# Antibody variants against protocadherin-15

The target, a cadherin domain of human protocadherin-15: PATIVAIDEESRNGTILVDNMLIKGTAGGPDPTIELSLKDNVDYWVLMDPVKQMLFLNSTGRVLDRDPPMNIHSIVVQVQCINKKVGTIIYHEVRIVVRDRNDNSPTF

The starting antibody Fv, numbered sequentially along its heavy (H:) and light (L:) chains: VH: EVQLVQSGPELKKPGASVKVSCKASGYTFTSYRINWVRQAPGQGLEWMGWIRTDTGEPTYADDFKGRFVFSLDTSVSTAYLQISSLKAEDTAVYYCERENGHDNWGQGTLVTVSS VL: DIQVTQSPSSLSASVGDRVTITCITSTDILPFLNWYQQKPGKVPKLLISGAYDLHPGVPSRFSGSGSGTDFTLTISSLQPEDVATYYCLQIFTNPLTFGQGTKVEIK

Computed backbone of the complex, before any changes:
């Protein structure tokens, strides 16, 4: 199933996109049970801390912008999870919806 | 195929100026910043700054404010580094690089400043 | 500015050895750190982006770890073609800052 989050355009570098992906297993450290990596990370807008299972906005030196010419309305990445015990691979889709700063809706 | 092709080596005297070009191909030039990186002979890599190719707005690291000027000609997908009032310590290889996780480097331009 | 201290400045190891290179930053940079390889006479190549992500085409013997202020590049089994200088680059905030480099040689 997909994880869907929303951020405003022009959000700051390092904005937390996902604070815990809740993927079962331990990535990183001395005895990991899974390996996590980012796939389809177009223009490297997302960085991951696999130990904490966090995703961050990578906007160093640029601004995420819905308007032309950048015209980014969403960012979609796949988090690849390899189970180190059995070797199976599962993909967790993360979809980041980019909101217009001037049109933020009430809470859902 | 993405390519960044830089102009050839330069031999200059102190006090002169040099302009290094970095011609990009294989992608939409105005969608990505161009970084400039310096490497003096036998030394490490040093980030000089970048230029936004959509606006032409440069950002310089503190040591490169003044004599170093980044510019563009978007009609030919080219970024430029101009160094004025050249000093011996400006002798280095200068690289251009396409931003943020894209591993696209120019081949480097050796600028030698010698009397 | 964020200071990046890379260690060691050089090392010599045998083929097959595990090699570890460390970068320590003056402030928390999350996982916003890249690793680069520069072979003699060549342009730099990206090995790892964002502390962990192996760049396409890079051999799996390379791995990265760390977040916050302490970061490590590991070569699990050193090969002759790994003779190079390795650099980390903090990519969290402007100005971007390279470590001073680690020269890796074969004994």
């Amino acid at each position: 199933p997909a994880t869907i989050v929303a951020i405003d355009e022009e959000s700051r570098n390092g904005t937390i996109l996902v604070d815990n992906m809740l993927i079962k297993g331990t990535a990183g450290g001395p005895d990991p049970t899974i390996e996590l990596s980012l796939k389809d990370n177009v223009d490297y807008w997302v960085l991951m801390d696999p130990v904490k299972q966090m995703l961050f906005l990578n906007s160093t030196g640029r601004v995420l912008d819905r308007d032309p010419p950048m015209n980014i309305h969403s960012i979609v990445v796949q988090v690849q999870c390899i189970n180190k015990k059995v070797g199976t691979i599962i993909y967790h889709e993360v979809r980041i919806v980019v909101r217009d700063r001037n049109d933020n809706s009430p809470t859902f | 195929e993405v390519q960044l092709v830089q102009s050839g080596p330069e031999l200059k005297k102190p006090g002169a100026s040099v302009k290094v070009s970095c011609k990009a191909s294989g992608y939409t030039f105005t969608s990505y910043r161009i970084n400039w990186v310096r490497q003096a002979p036998g030394q490490g890599l040093e980030w000089m700054g970048w230029i936004r190719t959509d606006t032409g707005e440069p950002t310089y690291a503190d040591d490169f404010k003044g004599r170093f000027v980044f510019s563009l000609d978007t009609s030919v997908s080219t970024a430029y580094l101009q160094i004025s009032s050249l000093k011996a310590e400006d002798t280095a290889v200068y690289y251009c690089e396409r931003e943020n996780g894209h591993d696209n480097w120019g081949q480097g331009t050796l600028v030698t400043v010698s009397s | 500015d964020i200071q990046v201290t890379q260690s060691p400045s050089s090392l010599s190891a045998s083929v097959g050895d595990r090699v570890t290179i460390t970068c320590i930053t003056s402030t928390d940079i999350l996982p916003f750190l890249n690793w680069y390889q520069q072979k003699p006479g060549k342009v730099p190549k990206l090995l790892i982006s964002g502390a962990y992500d192996l760049h396409p085409g890079v051999p799996s013997r390379f791995s990265g770890s760390g977040s916050g202020t302490d970061f490590t590049l590991t070569i699990s089994s050193l090969q002759p073609e790994d003779v190079a200088t390795y650099y980390c680059l903090q990519i969290f905030t402007n100005p971007l800052t390279f470590g001073q480099g680690t020269k890796v040689e074969i004994k």

All structures and binding effects here were computed, not measured.

## 1. H:E99A/H:N100Y

We began in CDR-H3, where H:E99 had no steady contact and H:N100 rested against the target's R62 (target residues carry no prefix). The pair was predicted to strengthen binding and became the reference, our best design so far. H:Y100 stayed against R62 and hydrogen-bonded to the backbone of T60, G61 and R62. Those bonds may have helped, but so may removing the neighboring charge, although H:A99 made no lasting contact.

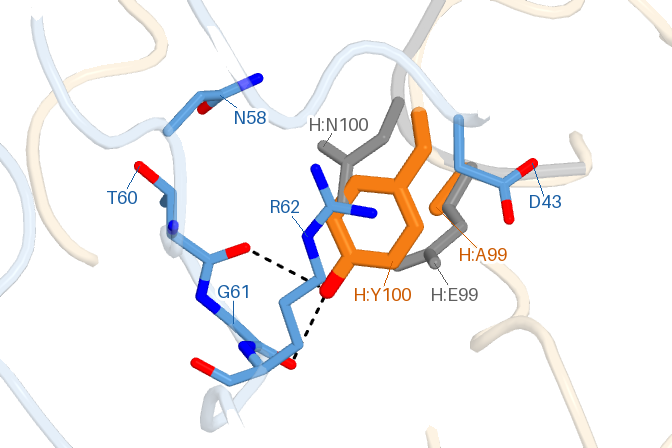
H:E99A/H:N100Y near D43, N58 and T60–R62, with old side chains gray, new ones orange and target residues blue. The close-ups each come from a single predicted structure, whose polar contacts are dashed; the text follows the consensus of the predictions, so the two can differ.

## 2. H:R33K/H:R52K

Next, two arginines became lysines. H:R33 had bonded to the T60 backbone and leaned on G61, while H:R52 had no stable partner. This variant was computed to be favorable and became the reference. H:K33 kept only the G61 contact, H:K52 grazed G61, and L:H55 gained a hydrogen bond to Y44. Perhaps slimmer side chains fitted this loop more easily.

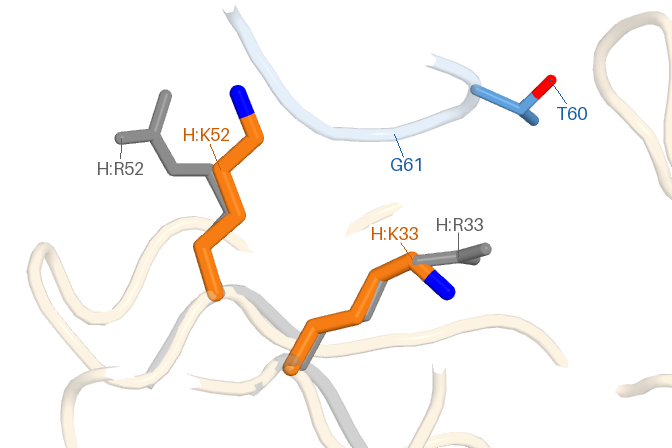
H:R33K/H:R52K beside T60 and G61.

## 3. H:Y100D/L:S49K

H:Y100 lay against R62 and bonded to the G61 backbone, and the framework residue L:S49 touched Y44. Replacing both left predicted binding about the same, so the reference stood. H:D100 bonded to R62 through its own backbone, and L:K49 still met Y44. H:K33 and L:I91 gained backbone bonds while H:Y32 lost D43, so gains and losses may have cancelled.

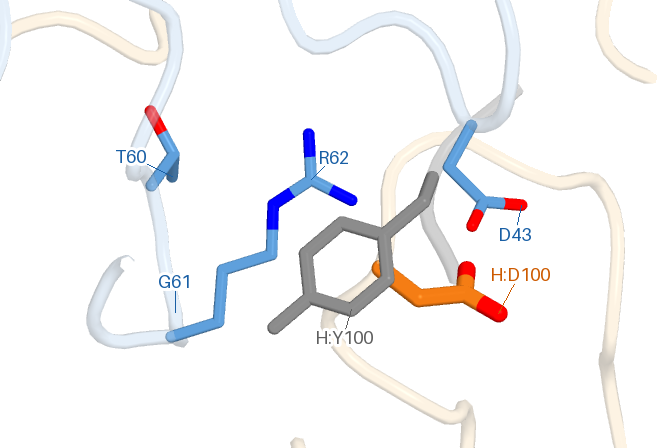
H:Y100D with D43 and T60–R62.

## 4. L:G50M/L:H55F

In CDR-L2, L:G50 just reached L47 and M48, and L:H55 hydrogen-bonded to Y44. The variant was predicted to weaken binding greatly and was dropped. It could not be placed reliably on the target, so any explanation is tentative: methionine may have crowded a strand that glycine cleared, and phenylalanine could not make histidine's bond.

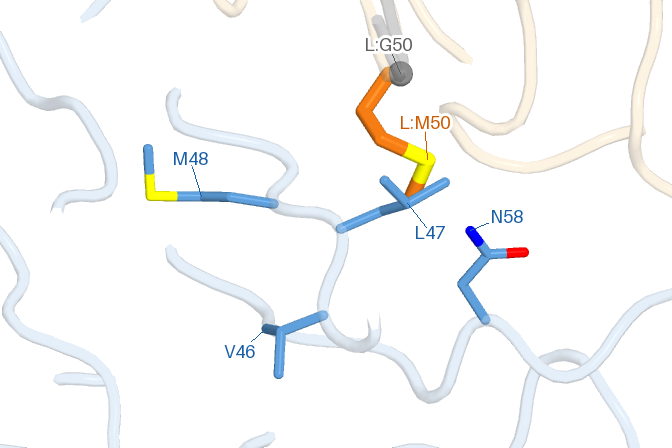
L:G50M laid onto the reference pose, beside V46–M48 and N58.

## 5. L:F92M/L:L96I

In CDR-L3, the backbone of L:F92 bonded to N13 and T60, and L:L96 brushed T60. These mutations were computed to be unfavorable and were not kept. Both positions retained their contacts, but the heavy chain traded several, with H:Y100 losing its G61 bond. A shift in how the antibody sat may have been responsible.

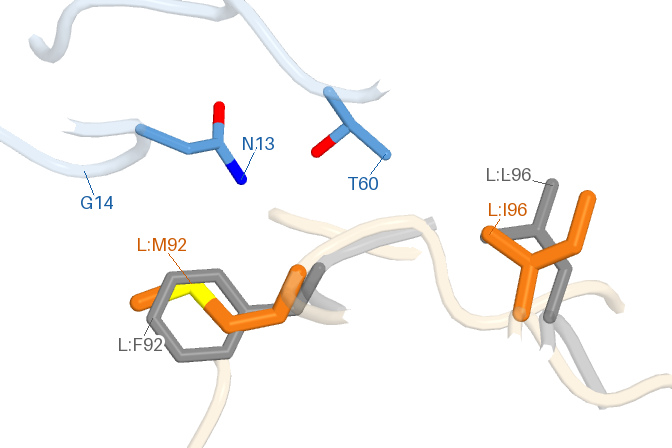
L:F92M/L:L96I near N13, G14 and T60.

## 6. L:L30M/L:F32N

We then came to CDR-L1. L:L30 covered G14 and F56, while L:F32 nestled among N13, G14, L47, F56 and N58. The predicted effect was a large weakening of binding, and the reference stayed. No dependable pose emerged. A small amide was probably a poor substitute for a ring on this partly hydrophobic patch, though methionine may have contributed.

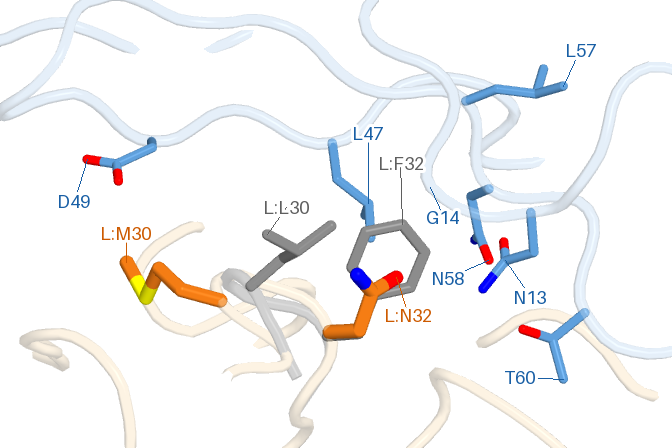
L:L30M/L:F32N with N13, G14, L47, D49, L57, N58 and T60.

## 7. H:K52R/L:L96H

Both old residues sat at the margins, H:K52 skimming G61 and L:L96 skimming T60. Changing them was predicted to weaken binding, and we kept neither mutation. H:R52 lightly touched G61 and V63, and L:H96 remained near T60. Such faint contacts did not explain the result.

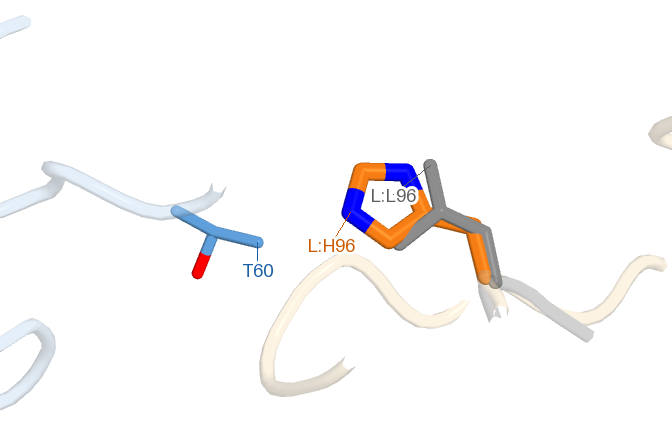
L:L96H beside T60.

## 8. H:Y100R/L:L30S

Here H:Y100 had engaged G61 and R62, and L:L30 had lain over G14 and F56. The pair was computed to be strongly unfavorable and was discarded. H:R100 moved to T60, L:S30 bonded to D49, and L:D28 formed a salt bridge with the target's K52. These polar gains apparently could not compensate for lost cover over F56, or for a positive charge introduced near R62.

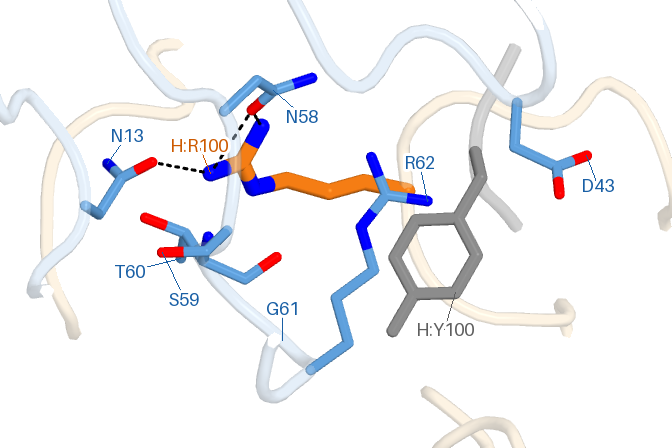
H:Y100R with N13, D43 and N58–R62.

## 9. H:Y100N/L:L30P/L:D53Y/L:H55W

This variant changed both chains. H:Y100 had contacted G61 and R62, and L:L30 had contacted G14 and F56. L:D53 had grazed L38, N41 and Y44, and L:H55 had bonded to Y44. Together, the mutations were predicted to strengthen binding, giving a new reference.

L:Y53, L:W55 and H:H102 now all pressed against Y44, and L:P30 preserved the F56 contact. H:N100 made only light contact, and the heavy chain's hydrogen bonds to D43 disappeared. Surrounding Y44 with rings plausibly outweighed those losses, although no mutation was tested alone.

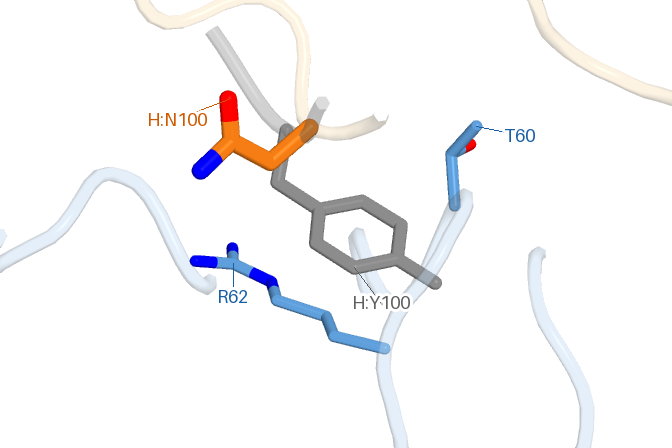
H:Y100N near T60 and R62, with the old binder laid onto the new pose.

## 10. H:Y32L/L:Y52I

Two tyrosines became aliphatic: H:Y32, which lay along R62, and L:Y52, which sat on P50. This was computed to be unfavorable, leaving the reference in place. Both replacements kept their partners, but H:H102 lost Y44 and L:P31 lost L47. Flat rings may have suited arginine and proline better than branched side chains did.

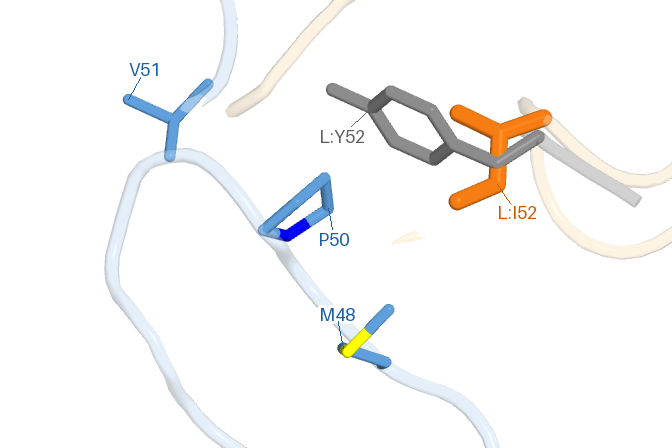
L:Y52I beside M48, P50 and V51.

## 11. H:S31R/L:Y53S/L:W55H/L:F92Y

H:S31 had loosely touched G61–V63, P69 and M70. L:Y53 and L:W55 had flanked Y44, and the L:F92 backbone had bonded to N13. The combination was predicted to weaken binding substantially and was set aside. H:R31 bonded to the P69 backbone and met M70, and L:Y92 kept the N13 bond. But L:S53 lost Y44 and L:H55 hardly reached it, so dismantling the aromatic cluster was the likeliest cost.

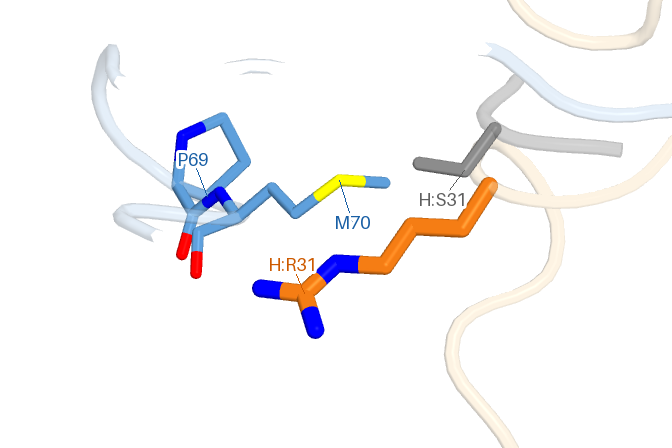
H:S31R with P69 and M70.

## 12. H:K33D/L:P30L

H:K33 sat against G61, sharing a backbone-to-backbone bond with it, and L:P30 rested on F56. The computed effect of replacing them was roughly neutral, and the reference held. H:D33 and L:L30 preserved those contacts. A main-chain bond could presumably survive a charge reversal, and either nonpolar residue could cover F56.

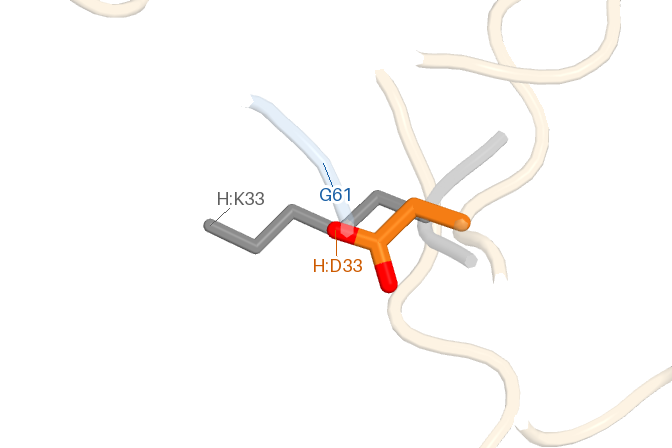
H:K33D beside G61.

## 13. L:A51T/L:P95R

Neither L:A51 in CDR-L2 nor L:P95 in CDR-L3 had a lasting contact with the target. The variant was computed to be favorable and took over as the reference. The new side chains also stayed clear, but L:Y52 spread onto D49 and V51 as L:S67 let go of them. The benefit was probably indirect, perhaps through altered loop shape.

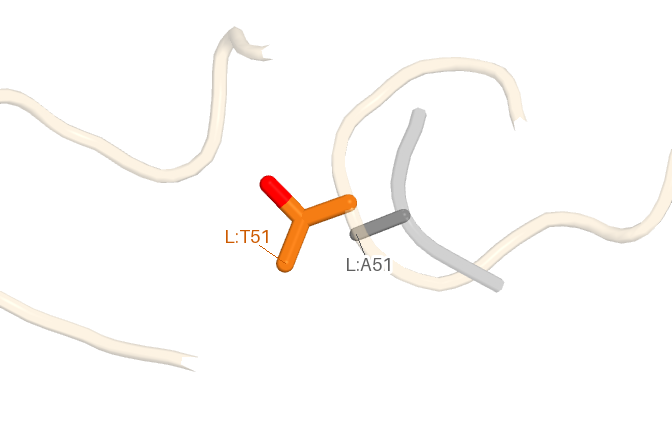
L:A51T, with no target residue close enough to draw.

## 14. H:W50Y/L:Y52R

H:W50 had leaned on G61, and L:Y52 now spanned D49, P50 and V51. Mutating both was predicted to weaken binding, so the reference remained. H:Y50 lost steady contact, and L:R52 kept only P50, forming no salt bridge with D49. Each original ring seems to have supplied surface that its replacement could not.

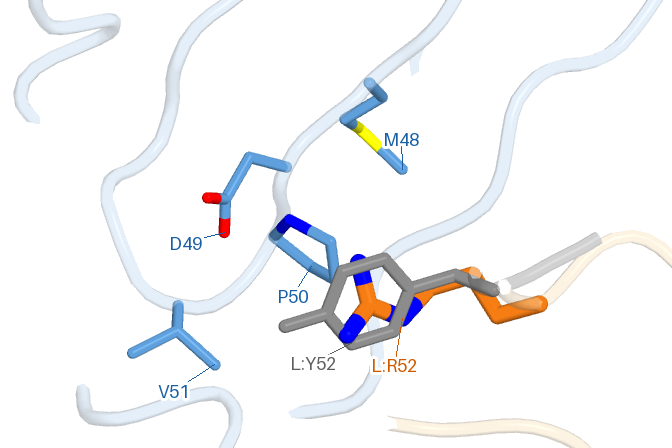
L:Y52R along M48–V51.

## 15. H:N100S/L:F32Q

H:N100 only skirted T60–R62, whereas L:F32 was lodged among N13, G14, L47, F56 and N58. This pair was computed to be highly unfavorable and was not adopted. H:S100 remained peripheral. L:Q32 bonded to N13 and N58 and still touched L47, but lost G14 and F56, while L:Y52 slipped off D49 and V51. As in variant 6, an amide seemed unable to replace the ring, even with new hydrogen bonds.

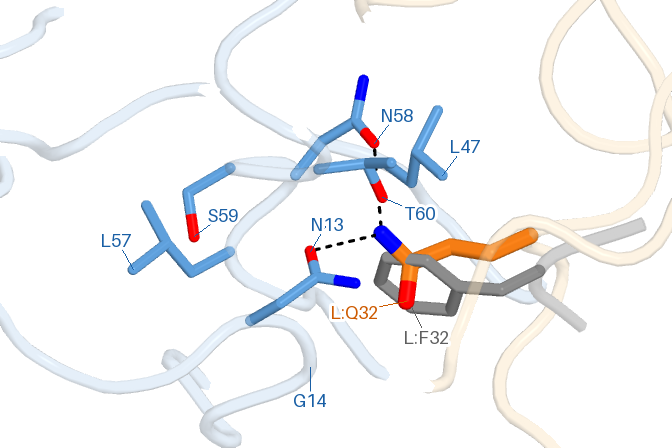
L:F32Q with N13, G14, L47 and L57–T60.

## 16. H:N100G/L:W55H

H:N100 again began in light contact with T60–R62, and L:W55 lay against Y44. The mutations were predicted to weaken binding and were not carried forward. H:G100 stayed near the same loop, and L:H55 both touched and bonded to Y44. However, H:H102 lost Y44, and L:Y52 lost D49 and V51. The smaller ring, or glycine's flexibility, may have loosened the fit.

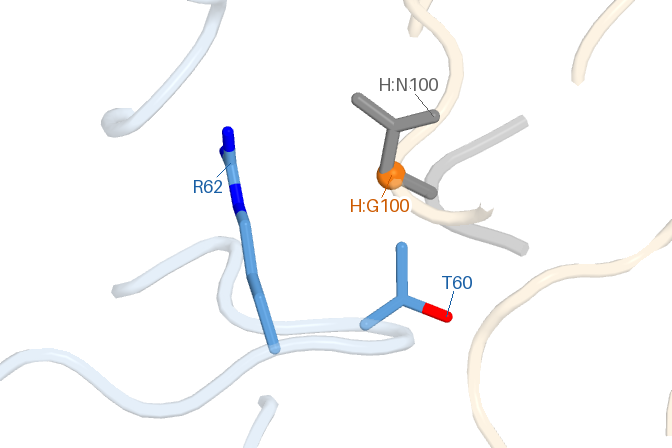
H:N100G near T60 and R62.

## What this target wants from a binder

The best design was variant 13: VH: EVQLVQSGPELKKPGASVKVSCKASGYTFTSYKINWVRQAPGQGLEWMGWIKTDTGEPTYADDFKGRFVFSLDTSVSTAYLQISSLKAEDTAVYYCERANGHDNWGQGTLVTVSS VL: DIQVTQSPSSLSASVGDRVTITCITSTDIPPFLNWYQQKPGKVPKLLISGTYYLWPGVPSRFSGSGSGTDFTLTISSLQPEDVATYYCLQIFTNRLTFGQGTKVEIK

It carried H:R33K/H:R52K/H:E99A and L:L30P/L:A51T/L:D53Y/L:H55W/L:P95R, with H:N100 restored. Its interface was modelled with confidence, and it was predicted to bind far more strongly than the starting antibody.

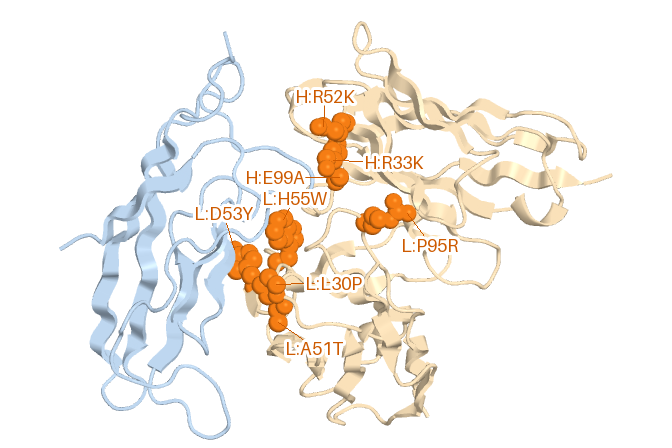
The final complex, with the target pale blue, the binder pale orange and side chains differing from the start as orange spheres.

Because mutations always came in groups, preferences at single positions remain inferences. The predictions favored aromatic side chains at the main patches: L:F32 among G14, L47 and F56, L:Y53 and L:W55 around Y44, and L:Y52 across D49–V51. Proline or leucine at L:30 served to cover F56.

Along T60–R62, they favored keeping H:Y32 and H:W50, with lysine at H:52. H:33 bonded to G61 through its backbone and tolerated either charge, while H:100 accommodated asparagine, tyrosine or aspartate. L:I91 and L:F92 supplied further backbone bonds around N13 and T60.

The predictions argued against polar replacements at L:30 or L:32, smaller residues around Y44 and, more tentatively, bulk at L:G50 or changes to L:L96. Above all, they favored keeping rings in close contact with the target over trading them for new hydrogen bonds.